The target was an ATP-binding protein from Gammaproteobacteria bacterium.

Target sequence: MPGQQTLTLALRNDLTEISRIADEIEAFGEAHDWEMQWIYNTNLALDELITNSISYGELDDRDDAIRVMLHVDDGTLTVVMEDDGAPFNPFEEAPVPDIDADVDDRNIGGLGVFFVKTIASDYNYQRIDGINRVTLVQESKEQ

Starting nanobody, numbered sequentially rather than by an antibody scheme: EVQLVESGGGLVQAGGSLRLSCVASGINVSINVLAWYRQPPGNERDWVATIYNDYLMYADSVKGRFTVSRDNAKNTLYLQMNSLEPEDTATYYCWDYLRKIWGQGTLVTVSS

The two are predicted to dock like this:
């Protein structure tokens, strides 16, 4: 019984980082026998949130422009994403994806924040001392 | 490696029905967020429908006529198309949201 597991990731201000951390999260989750649904949901949610942060956050070009922490305790996965960019609450301000005609396939994160709200049992945005912090909580579906 | 392979397209009369299949490998259709898109001749790809777990979403133009379903044992996503109209003529594609992978497409032609 390891009841707690933590993964911390730092990302550059670059969309290619999304695929890199998806691979790292998959490897970590597999090594710790996470549900495949947890891995998938987390990576898709982070794809959307990181894209928003890079697109709207006016981030600097640093190796740690975005920081992500994943923490599992007793069947609960908590994801915290932080950046020090411009204030941007994705749950209020993210554009409604255009899921109709003419959707660019590079922008087919088209479920947008709706997906994040659907899979999370709780979600929160805070602006604290110049830091944007998004917190997502996901409960185990069937354990 | 993720692959999506569409099939089941063809020529059908207006008012008819057709069922498309998308066989997946490298992903699990019961877990992934998957969608159908279509590309009418000479036009951009249009969203048709999305399935995630119990969530089913449809473009307004196809609501009530198209149904998405899946067979987890065959790792296959389906699109049942009823009451087809000439405007439904397009190449239909399966899409995986996370890996951003398209299939090769299957052509549906609806004749008046």
């Amino acid at each position: 019984m390891p009841g707690q597991q933590t993964l911390t990731l730092a990302l550059r201000n670059d969309l290619t980082e999304i695929s890199r951390i998806a691979d790292e999260i998959e490897a970590f989750g597999e090594a710790h026998d996470w549900e495949m649904q947890w891995i998938y949901n987390t990576n898709l949610a982070l794809d959307e949130l990181i894209t928003n942060s890079i697109s709207y956050g006016e981030l600097d070009d640093r190796d740690d422009a975005i920081r992500v922490m994943l923490h599992v305790d007793d069947g609960t996965l908590t994801v915290v994403m932080e950046d020090d960019g411009a204030p941007f609450n994705p749950f209020e301000e993210a554009p409604v994806p255009d899921i109709d005609a003419d959707v660019d396939d590079r922008n087919i994160g088209g479920l947008g924040v709706f997906f994040v709200k659907t899979i999370a049992s709780d979600y929160n945005y805070q602006r604290i001392d110049g830091i944007n912090r998004v917190t997502l909580v996901q409960e185990s579906k069937e354990q | 490696e993720v692959q999506l392979v569409e099939s089941g397209g063809g020529l059908v009369q207006a008012g008819g029905s057709l069922r498309l299949s998308c066989v997946a490998s490298g992903i699990n259709v019961s877990i992934n967020v998957l969608a159908w898109y279509r590309q009418p001749p000479g036009n951009e790809r249009d969203w048709v429908a999305t399935i995630y777990n119990d969530y089913l979403m449809y473009a307004d133009s196809v609501k009530g006529r198209f149904t998405v379903s899946r067979d987890n044992a065959k790792n296959t996503l389906y699109l049942q198309m009823n009451s087809l109209e000439p405007e439904d003529t397009a190449t239909y594609y399966c899409w995986d949201y996370l890996r951003k992978i398209w299939g090769q497409g299957t052509l549906v032609t609806v004749s008046s």

All structures and binding effects described here were predicted by computation, not measured in a laboratory.

## Asn53 to Gln

The Asn53 to Gln mutant, in CDR2, was compared with the starting nanobody, and its predicted binding was judged far better. It became the incumbent. Asn53 had only grazed target Gln37, and the longer amide also brushed target Asn41. The pose shifted, bringing binder Tyr52, Tyr97 and Leu98 against target Leu44, Phe115 and Asp47, respectively, while some contacts with target Ile108 and Leu111 lapsed. The gain may have owed more to this reseating than to Gln53's own light contacts.

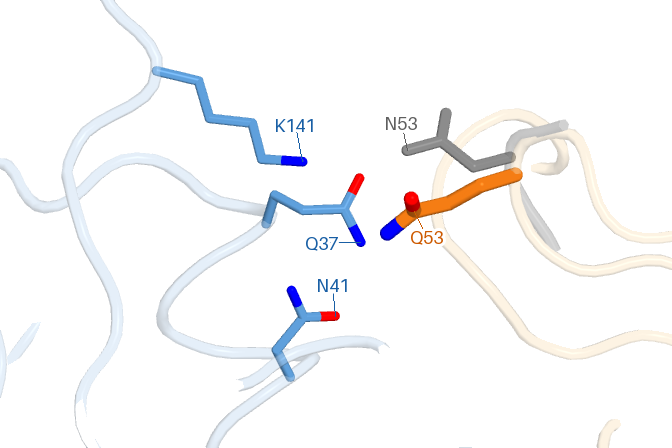
Asn53 to Gln, with the old side chain gray, the new one orange, and target Gln37, Asn41 and Lys141 blue. These views use one predicted model apiece and draw its polar contacts as dashes; the text counts only contacts that most of the models share.

## Met57 to Val and Leu98 to Phe

With Met57 to Val in CDR2 and Leu98 to Phe in CDR3, predicted affinity sank far below the incumbent's. Met57 had rested against target Leu111 and Phe114, which the shorter valine no longer held. Phe98 kept leucine's contacts with target Tyr40, Asn43 and Asp47 and added Ala22 and Leu44. Losing methionine's hydrophobic reach may have outweighed those additions, but neither swap was tested alone.

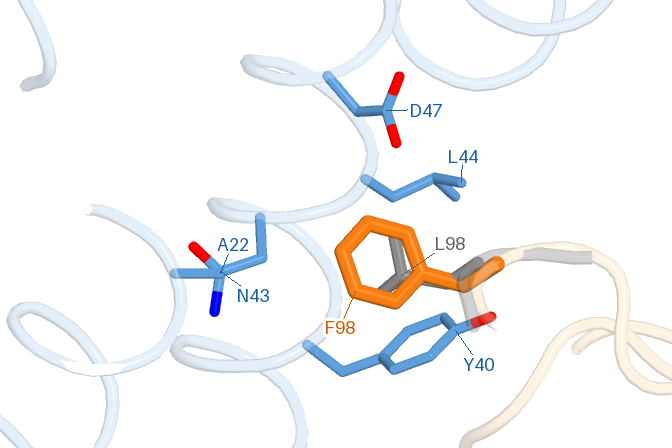
Leu98 to Phe, with target Ala22, Tyr40, Asn43, Leu44 and Asp47.

## Ile31 to Val

Computed against the incumbent, Ile31 to Val in CDR1 was negative for binding. Both residues lay against target Met36, Gln37 and Tyr40 and made a backbone hydrogen bond to Gln37. The unchanged partners did not explain the loss, though valine, one carbon smaller, may have filled this helical surface less well.

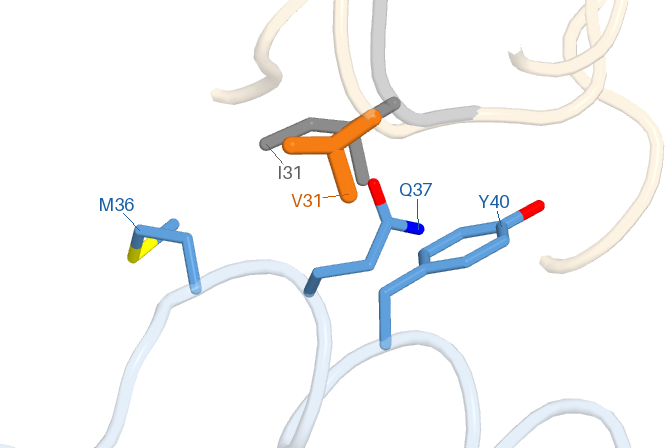
Ile31 to Val, with target Met36, Gln37 and Tyr40.

## Ser30 to Tyr and Leu98 to Pro

The mutant pairing Ser30 to Tyr in CDR1 with Leu98 to Pro in CDR3 was judged far worse than the incumbent in predicted binding. Ser30 had skimmed target Gln37, while Leu98 had leaned on target Tyr40, Asn43 and Asp47. The mutant could not be placed reliably, so its contacts were unknown. Proline might have distorted the loop, or tyrosine might have crowded the interface edge.

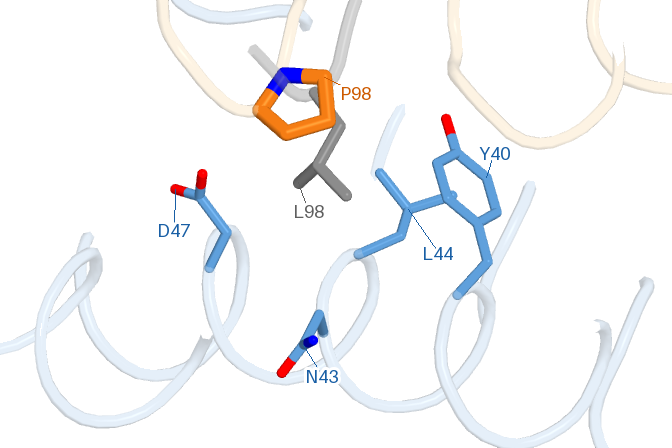
Leu98 to Pro, with target Tyr40, Asn43, Leu44 and Asp47.

## Tyr97 to Phe

The expected affinity of the Tyr97 to Phe mutant, in CDR3, fell far below the incumbent's. Tyr97 had sat against target Leu44 and Phe115, but phenylalanine yielded no trustworthy model of the complex. Since only a hydroxyl was removed, that group appeared to matter, although the incumbent's contacts did not reveal why.

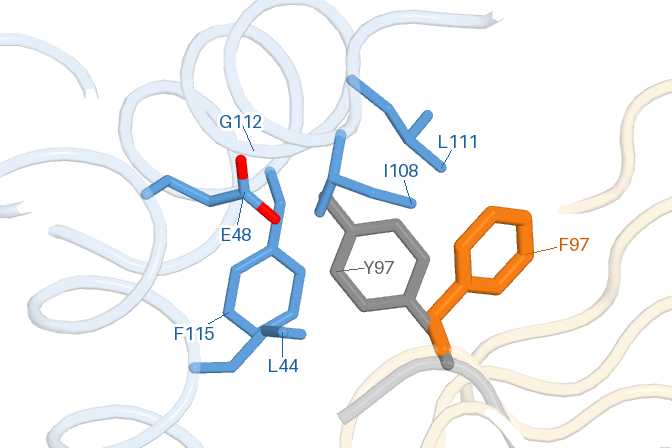
Tyr97 to Phe, with target Leu44, Glu48, Ile108, Leu111, Gly112 and Phe115.

## Arg99 to Thr

Arg99 to Thr, in CDR3, was computed to be strongly negative for binding relative to the incumbent. Arginine had formed a salt bridge with target Glu26, whereas short, neutral threonine found no lasting partner. Elsewhere, binder Gln53 gained a hydrogen bond to target Gln37, and binder Tyr97 one to the backbone of target Gly112. These apparently could not offset the missing charge pair and reduced packing on target Leu44 and Phe114.

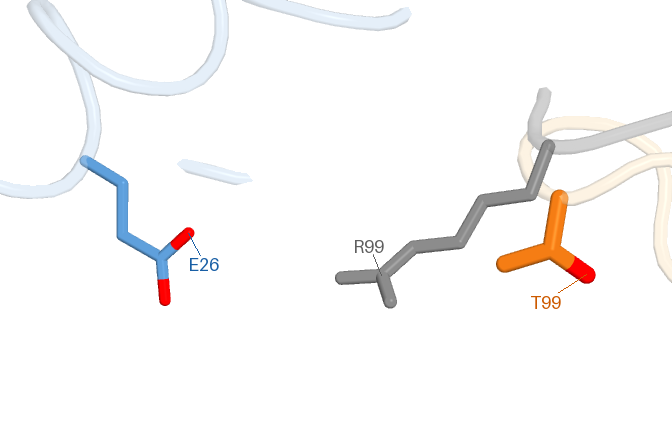
Arg99 to Thr, with target Glu26.

## Asn32 to Val

The Asn32 to Val mutant, in CDR1, was set against the incumbent, and its predicted binding was judged better. The swap was carried forward alongside Gln53. Both side chains rested on target Tyr40, so the improvement involved no new partner. Valine's nonpolar branches plausibly suited the aromatic ring better than a polar amide, which is costly to shield from water.

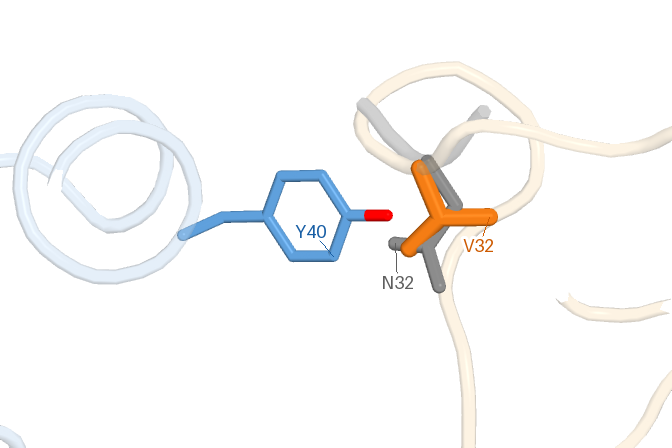
Asn32 to Val, with target Tyr40.

## Ile31 to Trp and Tyr52 to Gln

With Ile31 to Trp in CDR1 and Tyr52 to Gln in CDR2, modelled affinity dropped below the incumbent's. Trp31 still met target Met36, Gln37 and Tyr40 but lacked the backbone hydrogen bond. Gln52 gave up tyrosine's hydrogen bond to target Asn41 and its packing against Leu44 and Ile119, bonding instead to target Thr118 and the Phe115 backbone. The pose moved, and binder Tyr97 gained a hydrogen bond to target Glu48. The new polar contacts seemed insufficient compensation, though neither swap could be blamed alone.

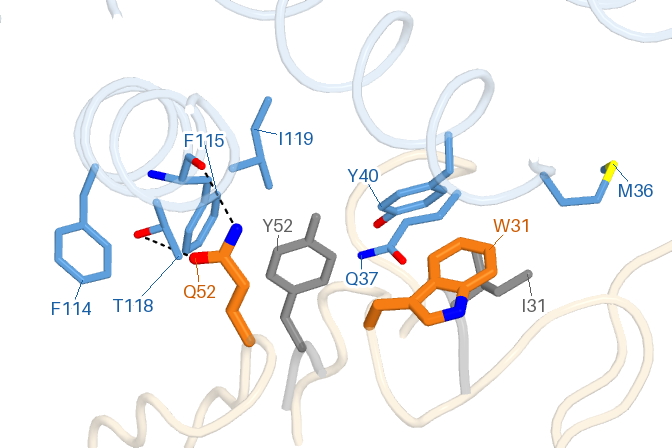
Tyr52 to Gln and Ile31 to Trp, with target Met36, Gln37, Tyr40, Phe114, Phe115, Thr118 and Ile119.

## Tyr97 to Leu

Computed against the incumbent, Tyr97 to Leu in CDR3 was strongly negative for binding. Leucine preserved the contacts with target Leu44 and Phe115, but binder Tyr52 came away from Leu44. New polar links, including a salt bridge from binder Lys100 to target Asp47, did not rescue the mutant. Together with the phenylalanine result, this suggested that position 97 needed more than a hydrophobic side chain.

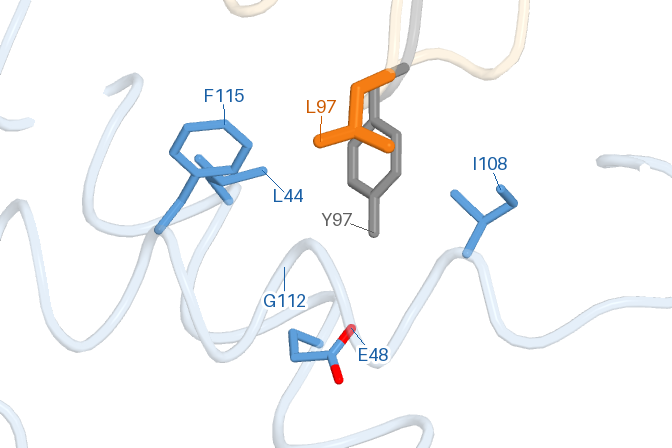
Tyr97 to Leu, with target Leu44, Glu48, Ile108, Gly112 and Phe115.

## Val32 to Ala

Predicted binding for the Val32 to Ala mutant, in CDR1, was judged far worse than the incumbent's. Alanine still touched target Tyr40, but the nanobody settled differently. Despite some new contacts elsewhere, binder Tyr52 and Tyr97 both lost target Leu44, and binder Leu98 lost target Asp47. Valine's bulk may have helped hold the other loops in place against this helix.

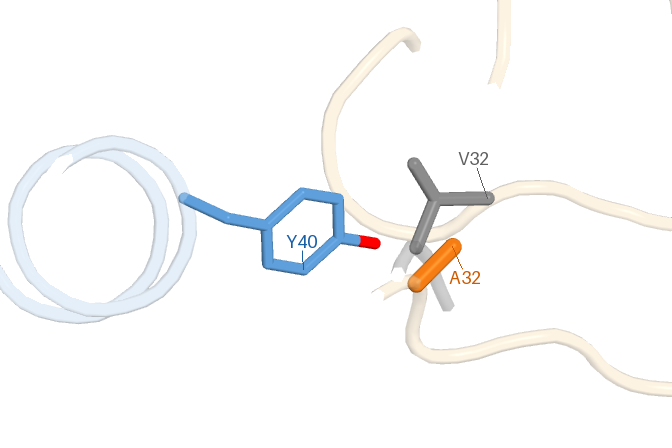
Val32 to Ala, with target Tyr40.

## Ala59 to Asp

The predicted affinity of the Ala59 to Asp mutant, in CDR2, stayed about level with the incumbent's, and the swap was not kept. Neither residue engaged the target consistently, which probably explained why the added negative charge mattered so little.

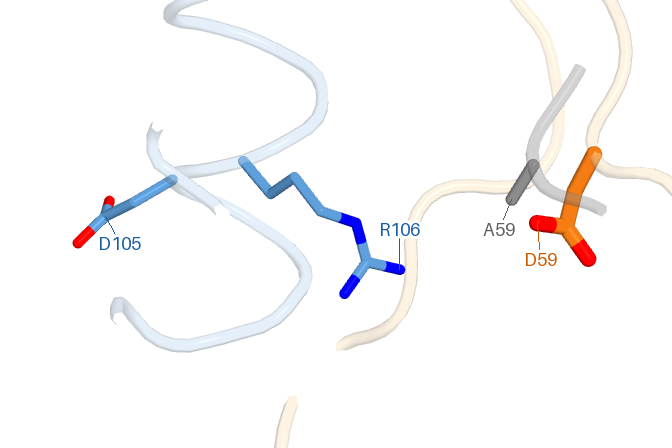
Ala59 to Asp, with target Asp105 and Arg106.

## Ser30 to Glu

The computed outcome of Ser30 to Glu, in CDR1, was essentially flat for binding, and the incumbent stood. Glutamate, like serine, only brushed target Gln37, consistent with a peripheral position. Binder Trp47 and Trp95 picked up contacts with target Ile99 and Ile108, respectively, without evident benefit.

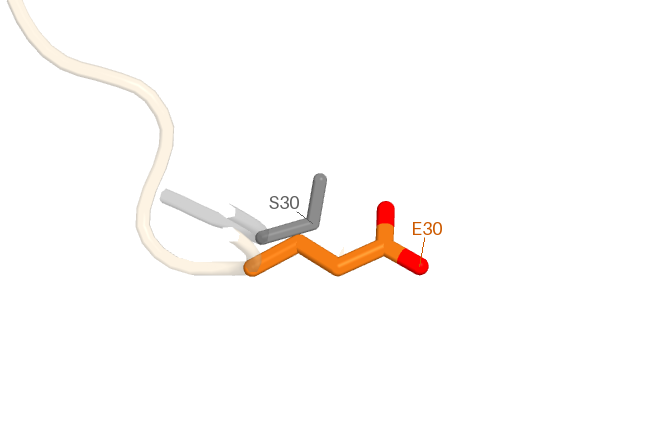
Ser30 to Glu, with no target residue near enough to be drawn.

## Ser30 to Thr and Tyr52 to Arg

The mutant combining Ser30 to Thr in CDR1 and Tyr52 to Arg in CDR2 was judged far worse than the incumbent in modelled binding. No dependable pose emerged from which to read new contacts. Ser30 had been marginal, whereas Tyr52 had bonded to target Asn41 and nestled against Leu44, Phe115 and Ile119. Placing a charge in that hydrophobic patch was a plausible cause, though the arginine swap was not isolated.

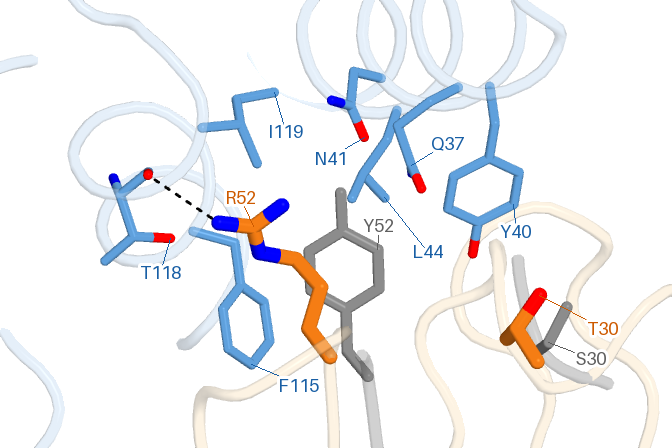
Tyr52 to Arg and Ser30 to Thr, with target Gln37, Tyr40, Asn41, Leu44, Phe115, Thr118 and Ile119.

## Asn28 to Ile and Tyr52 to Phe

With Asn28 to Ile in CDR1 and Tyr52 to Phe in CDR2, predicted affinity rose above the incumbent's, and both swaps were kept. Asn28 had lacked a stable partner, while isoleucine just reached target Met36. Phe52 surrendered the hydrogen bond to target Asn41 but retained Leu44, Phe115 and Ile119 and added Tyr40. That bond thus appeared dispensable. Either swap, or both, could have helped by presenting a more nonpolar surface to hydrophobic neighbours.

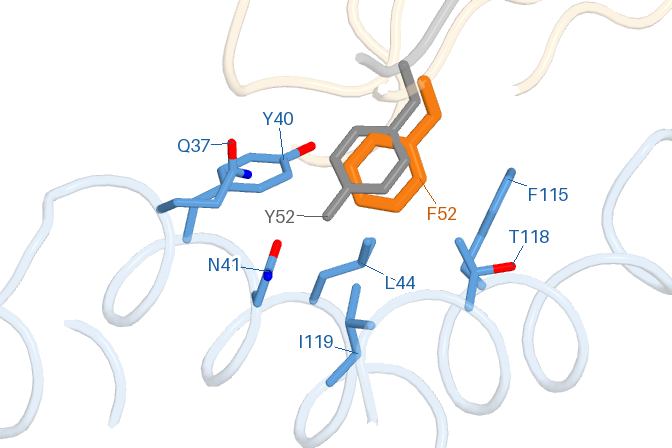
Tyr52 to Phe, with target Gln37, Tyr40, Asn41, Leu44, Phe115, Thr118 and Ile119.

## Phe52 to Val

Computed against the incumbent, Phe52 to Val in CDR2 was strongly negative for binding. The ring had spanned two helical stretches of the target, from Tyr40 and Leu44 to Phe115 and Ile119. Valine reached only target Phe115 and Thr118, and the pose shifted, with binder Tyr55 and Leu98 also losing contacts. Although binder Lys100 and Trp102 found partners, valine seemed too small to replace that bridge.

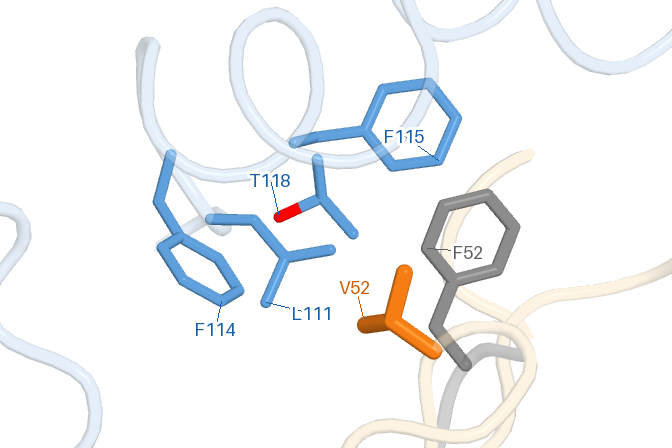
Phe52 to Val, with the old binder laid onto the new pose beside target Leu111, Phe114, Phe115 and Thr118.

## Ile31 to Leu and Phe52 to Tyr

The mutant carrying Ile31 to Leu in CDR1 and Phe52 to Tyr in CDR2 was judged far worse than the incumbent in predicted binding. Leu31 kept target Met36 and the backbone bond to Gln37 but stopped packing against Gln37 and Tyr40. Tyr52 retained all of phenylalanine's partners and restored the hydrogen bond to target Asn41. The contacts pointed toward leucine's different branching, although a cost from burying the hydroxyl could not be excluded.

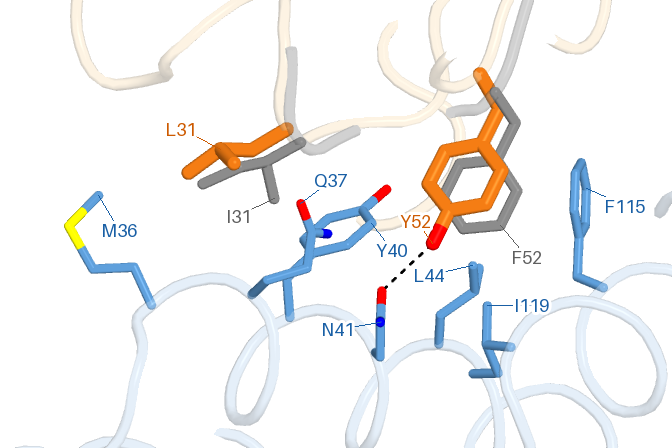
Phe52 to Tyr and Ile31 to Leu, with target Met36, Gln37, Tyr40, Asn41, Leu44, Phe115 and Ile119.

## Trp95 to Tyr

The expected affinity of the Trp95 to Tyr mutant, in CDR3, remained roughly level with the incumbent's, and the swap was not adopted. Tryptophan had made only glancing contact with target Ile108, and the smaller tyrosine made none that persisted, so there was probably little to lose.

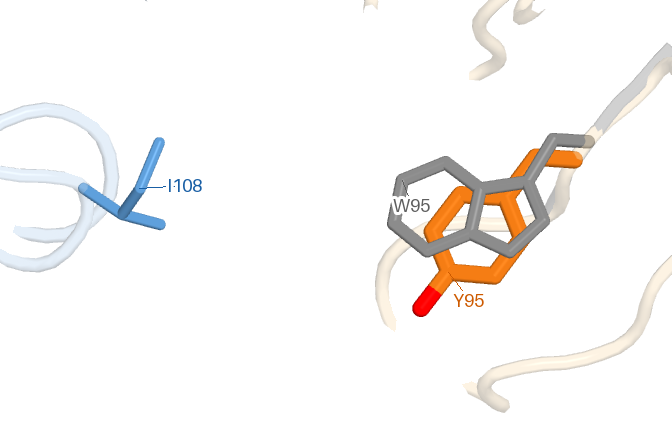
Trp95 to Tyr, with target Ile108.

## Final design and what the predictions favored

The best design overall carried Asn28 to Ile, Asn32 to Val, Tyr52 to Phe and Asn53 to Gln. Its predicted binding was far better than the starting nanobody's, and its interface was modelled with confidence.

Final sequence: EVQLVESGGGLVQAGGSLRLSCVASGIIVSIVVLAWYRQPPGNERDWVATIFQDYLMYADSVKGRFTVSRDNAKNTLYLQMNSLEPEDTATYYCWDYLRKIWGQGTLVTVSS

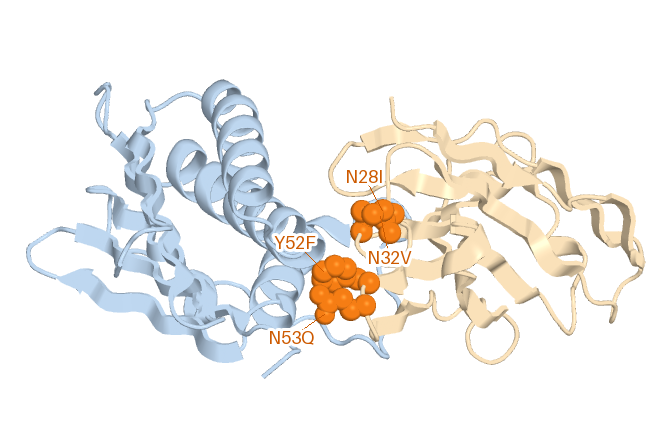
The whole final complex, with the target pale blue, the binder pale orange, and side chains that differ from the start as orange spheres.

The predictions favored close, largely nonpolar coverage of the target's helical surface around Tyr40, Leu44, Phe115 and Ile119. In the binder's CDR1, that meant isoleucine at 31 and valine at 32 against target Tyr40, which also took a backbone hydrogen bond from binder Val33. In CDR2, they favored glutamine at 53 and an aromatic ring at 52, with the best design pairing Phe52 with Ile28. Binder Tyr55 and Met57 covered target Thr118 and Phe114, respectively. In CDR3, they favored tyrosine specifically at 97, beside Leu98, which was only ever varied in double mutants. Arginine was preferred to threonine at 99, although its salt bridge was not among the final design's contacts.

The predictions disfavored smaller side chains at binder positions 31, 32 and 52, and purely hydrophobic replacements at 97. Double mutants with glutamine or arginine at 52, or leucine or tryptophan at 31, also fared poorly. Single swaps at the peripheral positions 30, 59 and 95 changed little, and extra hydrogen bonds or salt bridges did not appear to make up for lost central packing.